The target is the glycine cleavage system transcriptional repressor from Nevskiaceae.

Target sequence: MSAQDSLLSISVLARARANIPLELFRAIRERGCEVEDCRIAPIGDRLAANLVVSGNWSALGRLETALPGIAQKLDLQVRFERCGPREQNPEFRPYAADVIAPQQPDLLVHLLEFFASQDVEVAEISTQKYASNYTGAEMCSVQMVLHVPVNQHPQALRESFMDLCDDLNADGMLDPIKT

Starting minibinder sequence: SKEEAVAQLARVVASIIERANGDISPVAERVFRLLRRMLKKLENEKVYSIITKLLGLAFESAKDKEFAKEKIEEFLSEFPKVAKFSKENGLNLN

Folding the sequences together gives this model.
Amino acid sequence: MSAQDSLLSISVLARARANIPLELFRAIRERGCEVEDCRIAPIGDRLAANLVVSGNWSALGRLETALPGIAQKLDLQVRFERCGPREQNPEFRPYAADVIAPQQPDLLVHLLEFFASQDVEVAEISTQKYASNYTGAEMCSVQMVLHVPVNQHPQALRESFMDLCDDLNADGMLDPIKT
Amino acid sequence: SKEEAVAQLARVVASIIERANGDISPVAERVFRLLRRMLKKLENEKVYSIITKLLGLAFESAKDKEFAKEKIEEFLSEFPKVAKFSKENGLNLN
């Protein structure tokens, strides 16, 4: 169990308060650790955070020992586990998809089924529901980060995606992400 | 149904115009593409009425009225029946 488990995965759930991200990062840094990857977002009236943290073995050990106390002090639910770096698939290109549609059953399921059928990994999903002031309609906006295999034909994928959006009575865009 | 599909696309168009907050240049092509999709699904006076209202909404919300007028007139030149209906039913681009 060597260098492959040299990172610490941390998941946090808490009632949303503005100071939680700063206090959490500060506590990590005070113990000689660095945040390598982080996703923090409000989910309902909660704050959800997922982090990957690096440090030498003793620093990670100190952080692991301290995490229960940090959780109590900041009123967080925390889970953590040693992990390795994310396995990268060097044979993909990142794409972004954007979809706007009236709220409808299984919108996300249809999108996920489509990309699975195309051997496209969905790396991230973000959604927002909102009401249109002009029509009163409940709307859904979906943003996805996708990992498209390099051997995939991008024009064919886009055409199939546009056909799906037409079937869903949605507006969709699918574009490569510049790096 | 085709009527339901047109209604859903109209809601999408209205939402795009609303979220543009007057800056319609970046979204103009999307708006008109959706209007063409609506016409492809169904052509009748009810759909023409919906499109007339959406074109009016786009023009009224636009910060650049000259750009909006130009693009709307371009679209209407492509669809004479919609243009005639819109003129007779209150679309004002001035």

Every structure and outcome here is a computational prediction, untested by experiment.

The first step is Leu9Asn, in helix 1 of the binder, where the leucine rests against the target's loop residue Asn169. The variant ranks higher and becomes the baseline. Asn9 stays against Asn169 and adds a hydrogen bond to it. Pairing one amide with another probably suits this spot, at least in the current surroundings, since a leucine side chain offers no polar partner.

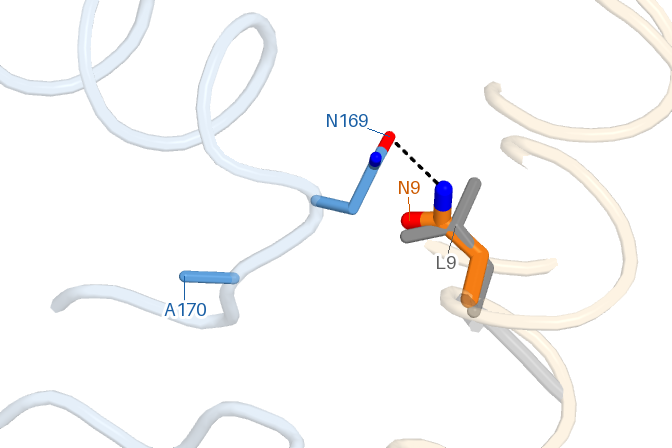
Leu9Asn beside target Asn169 and Ala170, with the old side chain in gray, the new one in orange and target residues in blue. These views use one predicted model apiece and draw its polar contacts as dashes; a bond that most other predictions lack is treated as absent in the text.

Further along helix 1, Ile16Leu changes a residue that lies against Asp171 on a target strand. This swap ranks higher and is carried forward. Leu16 only grazes target Ile100 and Asp171, so the contacts do not explain the gain. Leucine generally fits a helix better than beta-branched isoleucine, which may contribute.

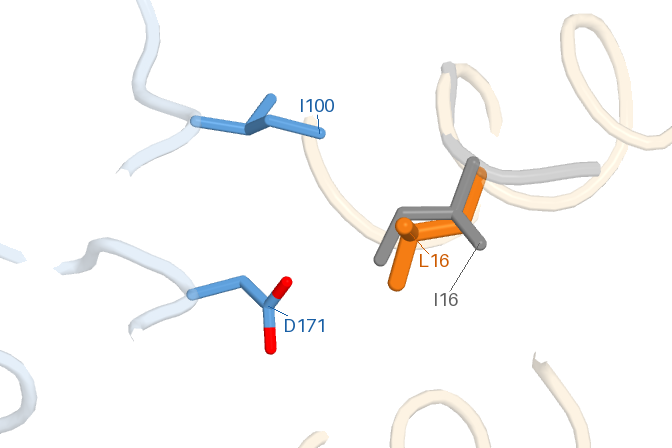
Ile16Leu with target Ile100 and Asp171.

Leu57Ser alters the binder's helix 3, where the leucine leans on the target's loop residue Tyr134. The design ranks lower, and Leu57 stays. Serine makes no lasting contact with the target, and binder Ser15 also loses touch with target Met139. A small polar side chain is probably a poor substitute for the nonpolar surface that leucine offers the tyrosine.

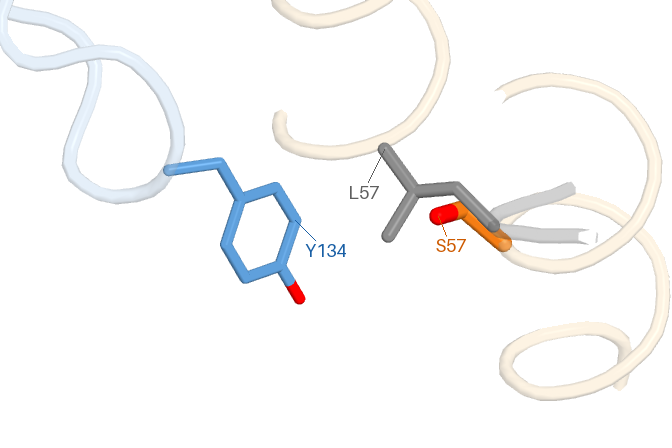
Leu57Ser with target Tyr134.

Arg19Glu reverses a charge in helix 1, at an arginine that touches and hydrogen bonds to Tyr130 on a target strand. The ranking is essentially unchanged, and the baseline keeps Arg19. Glutamate gives up the packing but retains a hydrogen bond to Tyr130, which suggests that a polar partner of either charge serves here.

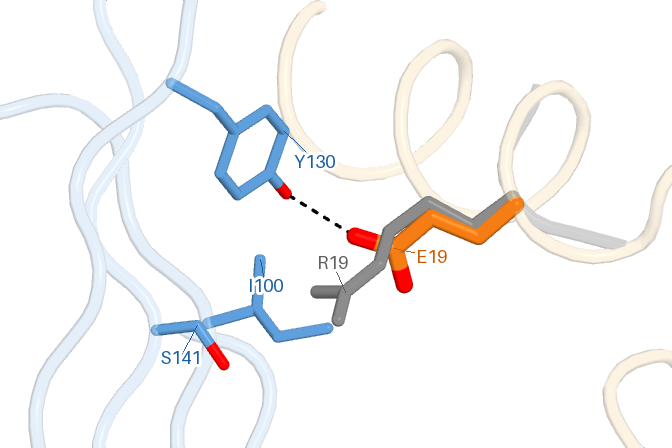
Arg19Glu with target Ile100, Tyr130 and Ser141.

The next step, Val12Gln, replaces a helix 1 valine that sits against target Ala101, Pro102 and Asp171. It ranks far lower and is set aside. The binder can no longer be placed on the target with confidence, so there are no new contacts to interpret. One plausible reading is that valine occupies a tight space that cannot take a longer, polar side chain.

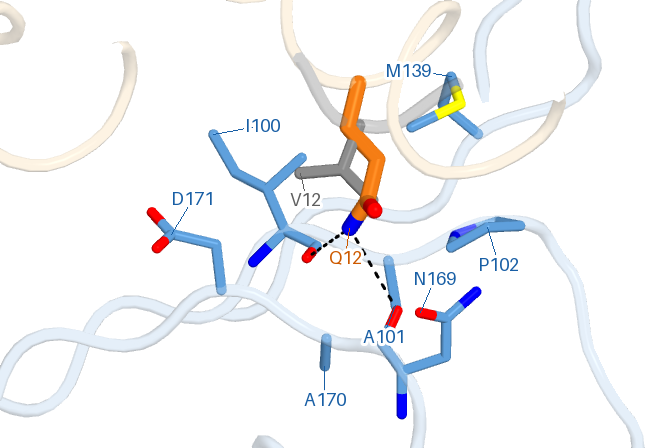
Val12Gln among target residues including Ala101, Pro102 and Asp171.

In the binder's helix 2, Leu34Lys puts a positive charge where leucine only brushes target Ala170 and Asp171. The result ranks lower than the baseline and is dropped. Lys34 forms a salt bridge with target Asp166, hydrogen bonds to the Ala170 backbone and lies against Asp171. However, binder Arg37 loses those same links to Asp166 and Ala170. Binder Arg33 moves its salt bridge from Asp171 to Asp166 and meets target Met162, while binder Arg19 reaches target Ile100. The lysine seems to compete with Arg37 for partners, so its new bonds come at a neighbor's expense.

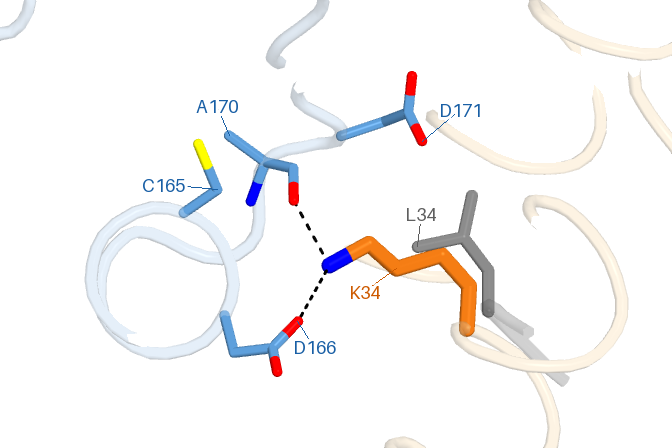
Leu34Lys with target Cys165, Asp166, Ala170 and Asp171.

Glu18His returns to helix 1. The glutamate lies along target Ser132, Asn133 and Tyr134, with hydrogen bonds to Ser132 and to both the side chain and backbone of Asn133. With histidine the design ranks far lower, so Glu18 remains. His18 still touches Asn133 and Tyr134 and hydrogen bonds to Asn133, but it loses Ser132 and the backbone bond. The rigid ring probably cannot reach all the partners that the carboxylate does.

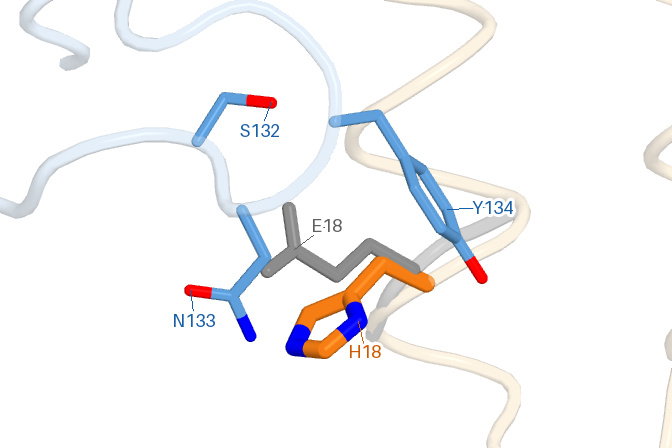
Glu18His with target Ser132, Asn133 and Tyr134.

Glu18Gln exchanges that same carboxylate, bonded to target Ser132 and Asn133, for an amide. It ranks lower, though by less than histidine, and is not kept. Gln18 preserves the packing and the bonds to Ser132 and the Asn133 backbone, missing only the bond to the Asn133 side chain. Together the two swaps suggest that the penalty grows as more of this network is lost, although removing the negative charge may also matter in both.

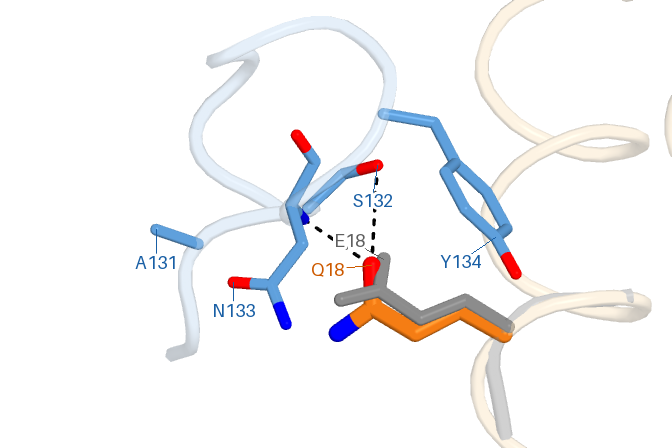
Glu18Gln with target Ala131, Ser132, Asn133 and Tyr134.

Asn9Leu restores the starting residue in place of the asparagine that touches and hydrogen bonds to target Asn169. The reversal ranks lower, leaving Asn9 in the baseline. Leucine keeps the contact without the bond, consistent with that bond being useful in this version of the binder.

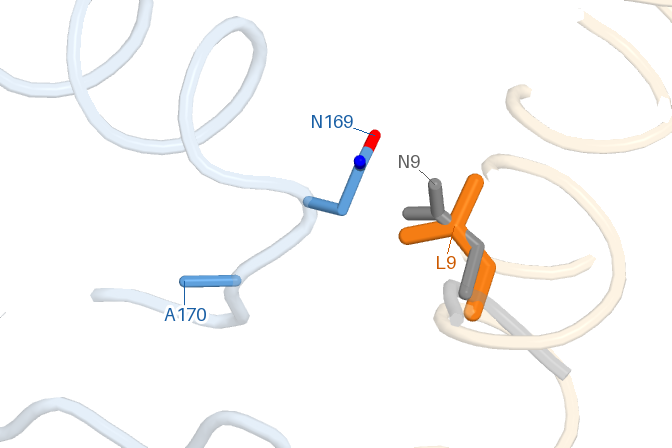
Asn9Leu with target Asn169 and Ala170.

Next door, Gln8Ala shortens a binder side chain that rests on target Pro102 and Asn169. The variant ranks about level with the baseline, which retains Gln8. Alanine still touches Asn169 but no longer reaches Pro102, so the extra reach of glutamine appears to add little.

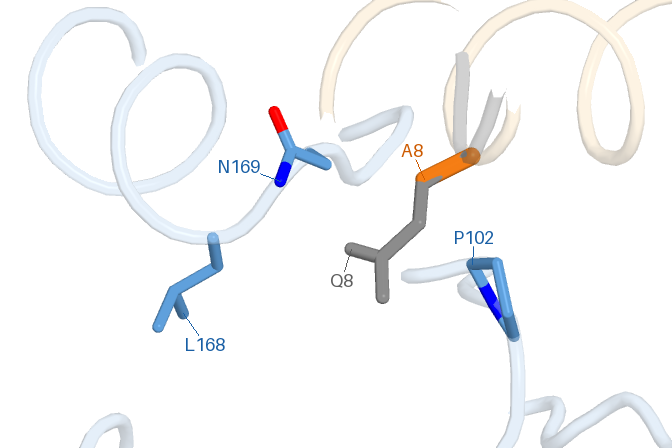
Gln8Ala with target Pro102, Leu168 and Asn169.

Leu34Val places a smaller nonpolar residue in helix 2, where leucine makes only glancing contact with target Ala170 and Asp171. This design ranks higher and is the new baseline. Val34 settles against Asp171, and contacts shift along helix 1. Binder Leu16 and Arg19 now rest on target Ile100, and Arg19 gains a salt bridge with target Asp98. In exchange, binder Ser15 and Arg19 lose their hydrogen bonds to target Tyr130, and binder Ala14 leaves target Tyr134. The shorter side chain may let the binder sit better on the target's strands, though no single contact can be credited.

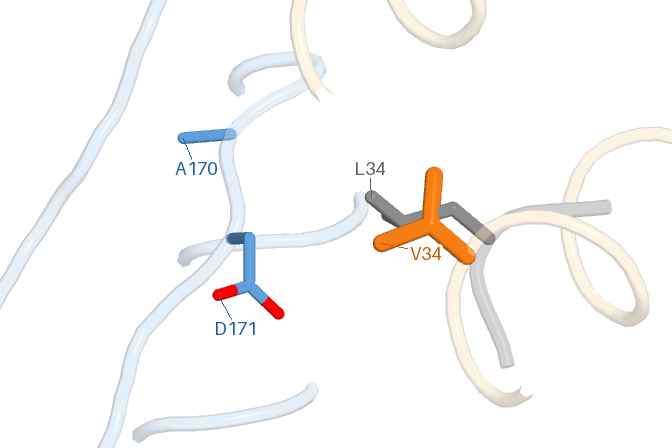
Leu34Val with target Ala170 and Asp171.

Pro26Lys changes a helix 2 proline that has no consistent contact with the target. The ranking hardly moves, and the swap is not adopted. Lysine finds no lasting partner either. Binder Ser15 regains its hydrogen bond to target Tyr130, apparently without net benefit.

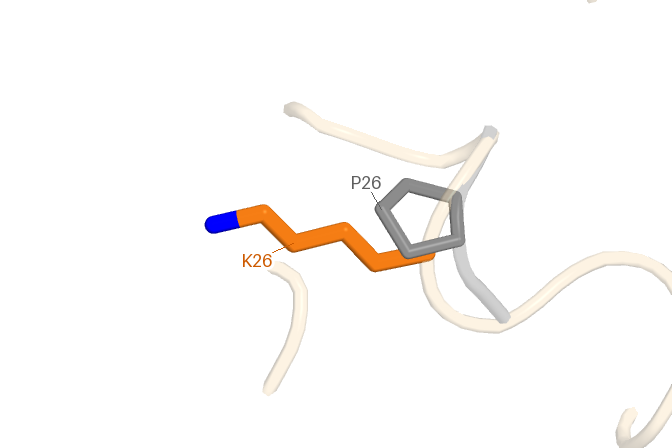
Pro26Lys, with no target residue near enough to be drawn.

In helix 3, Val47Thr introduces a hydroxyl at a residue that also lies away from the interface. The two designs rank about equally, so Val47 stays. Threonine likewise does not engage the target, and its similar shape probably leaves the binder undisturbed.

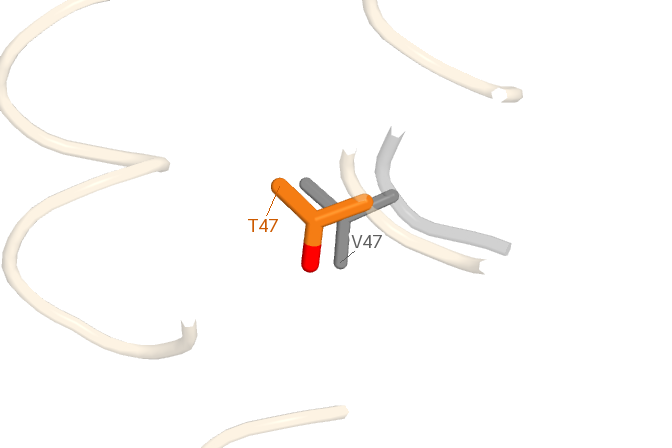
Val47Thr, with no target residue close enough to appear.

Asn9Pro puts proline into helix 1, replacing the asparagine that hydrogen bonds to target Asn169. The variant ranks far lower and is discarded. Pro9 has no stable contact with the target, and binder Leu16 loses its contact with target Asp171. Proline lacks the backbone hydrogen that helical bonding needs, so distortion of helix 1 is a likely cause beyond the missing side-chain bond.

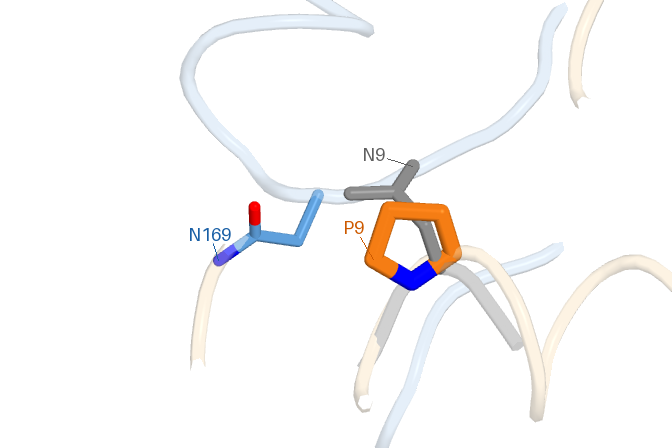
Asn9Pro with target Asn169.

Asn9Leu is now tried on the baseline containing Val34, again replacing the amide bonded to target Asn169. This time it ranks about the same, and Asn9 is retained. Leucine lies against Asn169 just as before, so the local contacts do not explain the different result. The value of the hydrogen bond seems to depend on the rest of the interface. That it can be spared here also supports the idea that proline's cost comes mainly from the backbone.

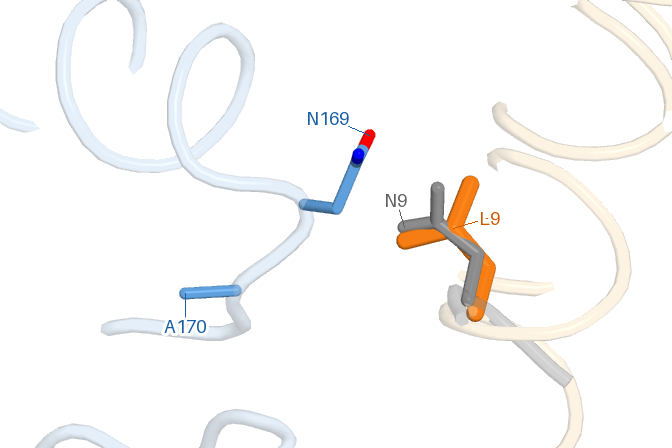
Asn9Leu beside target Asn169 and Ala170.

Arg30His replaces a helix 2 arginine that forms salt bridges with target Asp98 and Asp171, hydrogen bonds to the Asp98 backbone and lies against Asp171 and Met173. The swap ranks lower, and Arg30 is kept. Histidine preserves the packing and hydrogen bonds to Asp171, but makes neither salt bridge nor the backbone bond. Elsewhere, binder Val12 leaves target Asp171, Leu16 leaves target Ile100, and Arg19 loses its bridge to target Asp98. Binder Ala14 returns to target Tyr134, and binder Ser15 and Arg19 bond to target Tyr130 again. This undoes much of the shift seen with Val34, suggesting that arginine's length and charge help hold that arrangement.

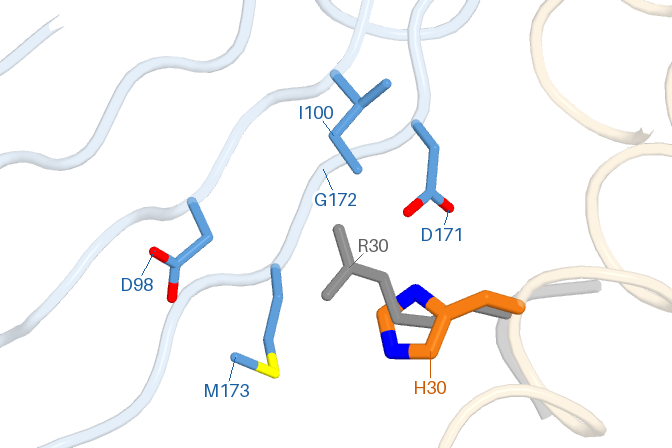
Arg30His with target Asp98, Ile100, Asp171, Gly172 and Met173.

The best design overall is Leu9Asn/Ile16Leu/Leu34Val. It ranks far higher than the starting binder, and its interface is predicted with confidence.

Final sequence: SKEEAVAQNARVVASLIERANGDISPVAERVFRVLRRMLKKLENEKVYSIITKLLGLAFESAKDKEFAKEKIEEFLSEFPKVAKFSKENGLNLN

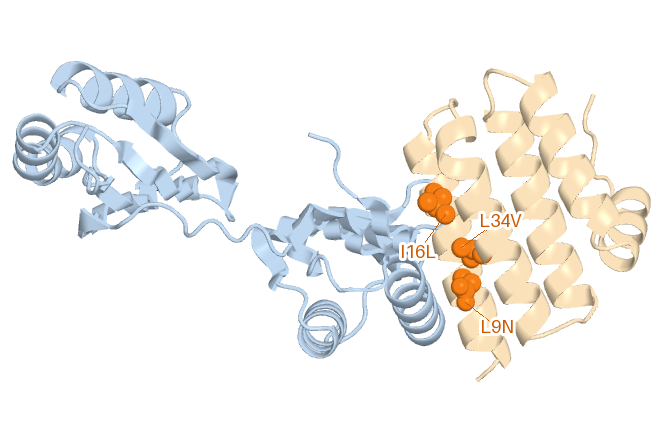
The whole final complex, with the target in pale blue, the binder in pale orange and the Leu9Asn/Ile16Leu/Leu34Val side chains as orange spheres.

Against this target, the predictions favor a binder whose helix 1 combines compact nonpolar contacts with well-placed hydrogen bonds. That means valine at position 12 against target Pro102 and Asp171, leucine at 16 against target Ile100 and Asp171, and glutamate at 18 bonded to target Ser132 and Asn133. At position 9, asparagine facing target Asn169 ranks above or level with leucine, depending on the other residues. From helix 3, leucine at 57 is preferred to serine beside target Tyr134.

On helix 2, the predictions favor a small nonpolar valine at 34 amid positive side chains that meet the target's aspartates. Binder Arg30 spans target Asp98 and Asp171. Binder Arg33 pairs with Asp171, and binder Arg37 and Lys41 with target Asp166, although these three are never swapped and their importance is only inferred from contacts. Binder positions 8, 19, 26 and 47 each tolerate the one alternative tried, but the swap at 19 predates its salt bridge to Asp98.

The changes the predictions disfavor most are glutamine at 12, histidine at 18 and proline at 9. They also weigh against glutamine at 18, histidine at 30, serine at 57, and a lysine at 34 that appears to compete for the partners of binder Arg37.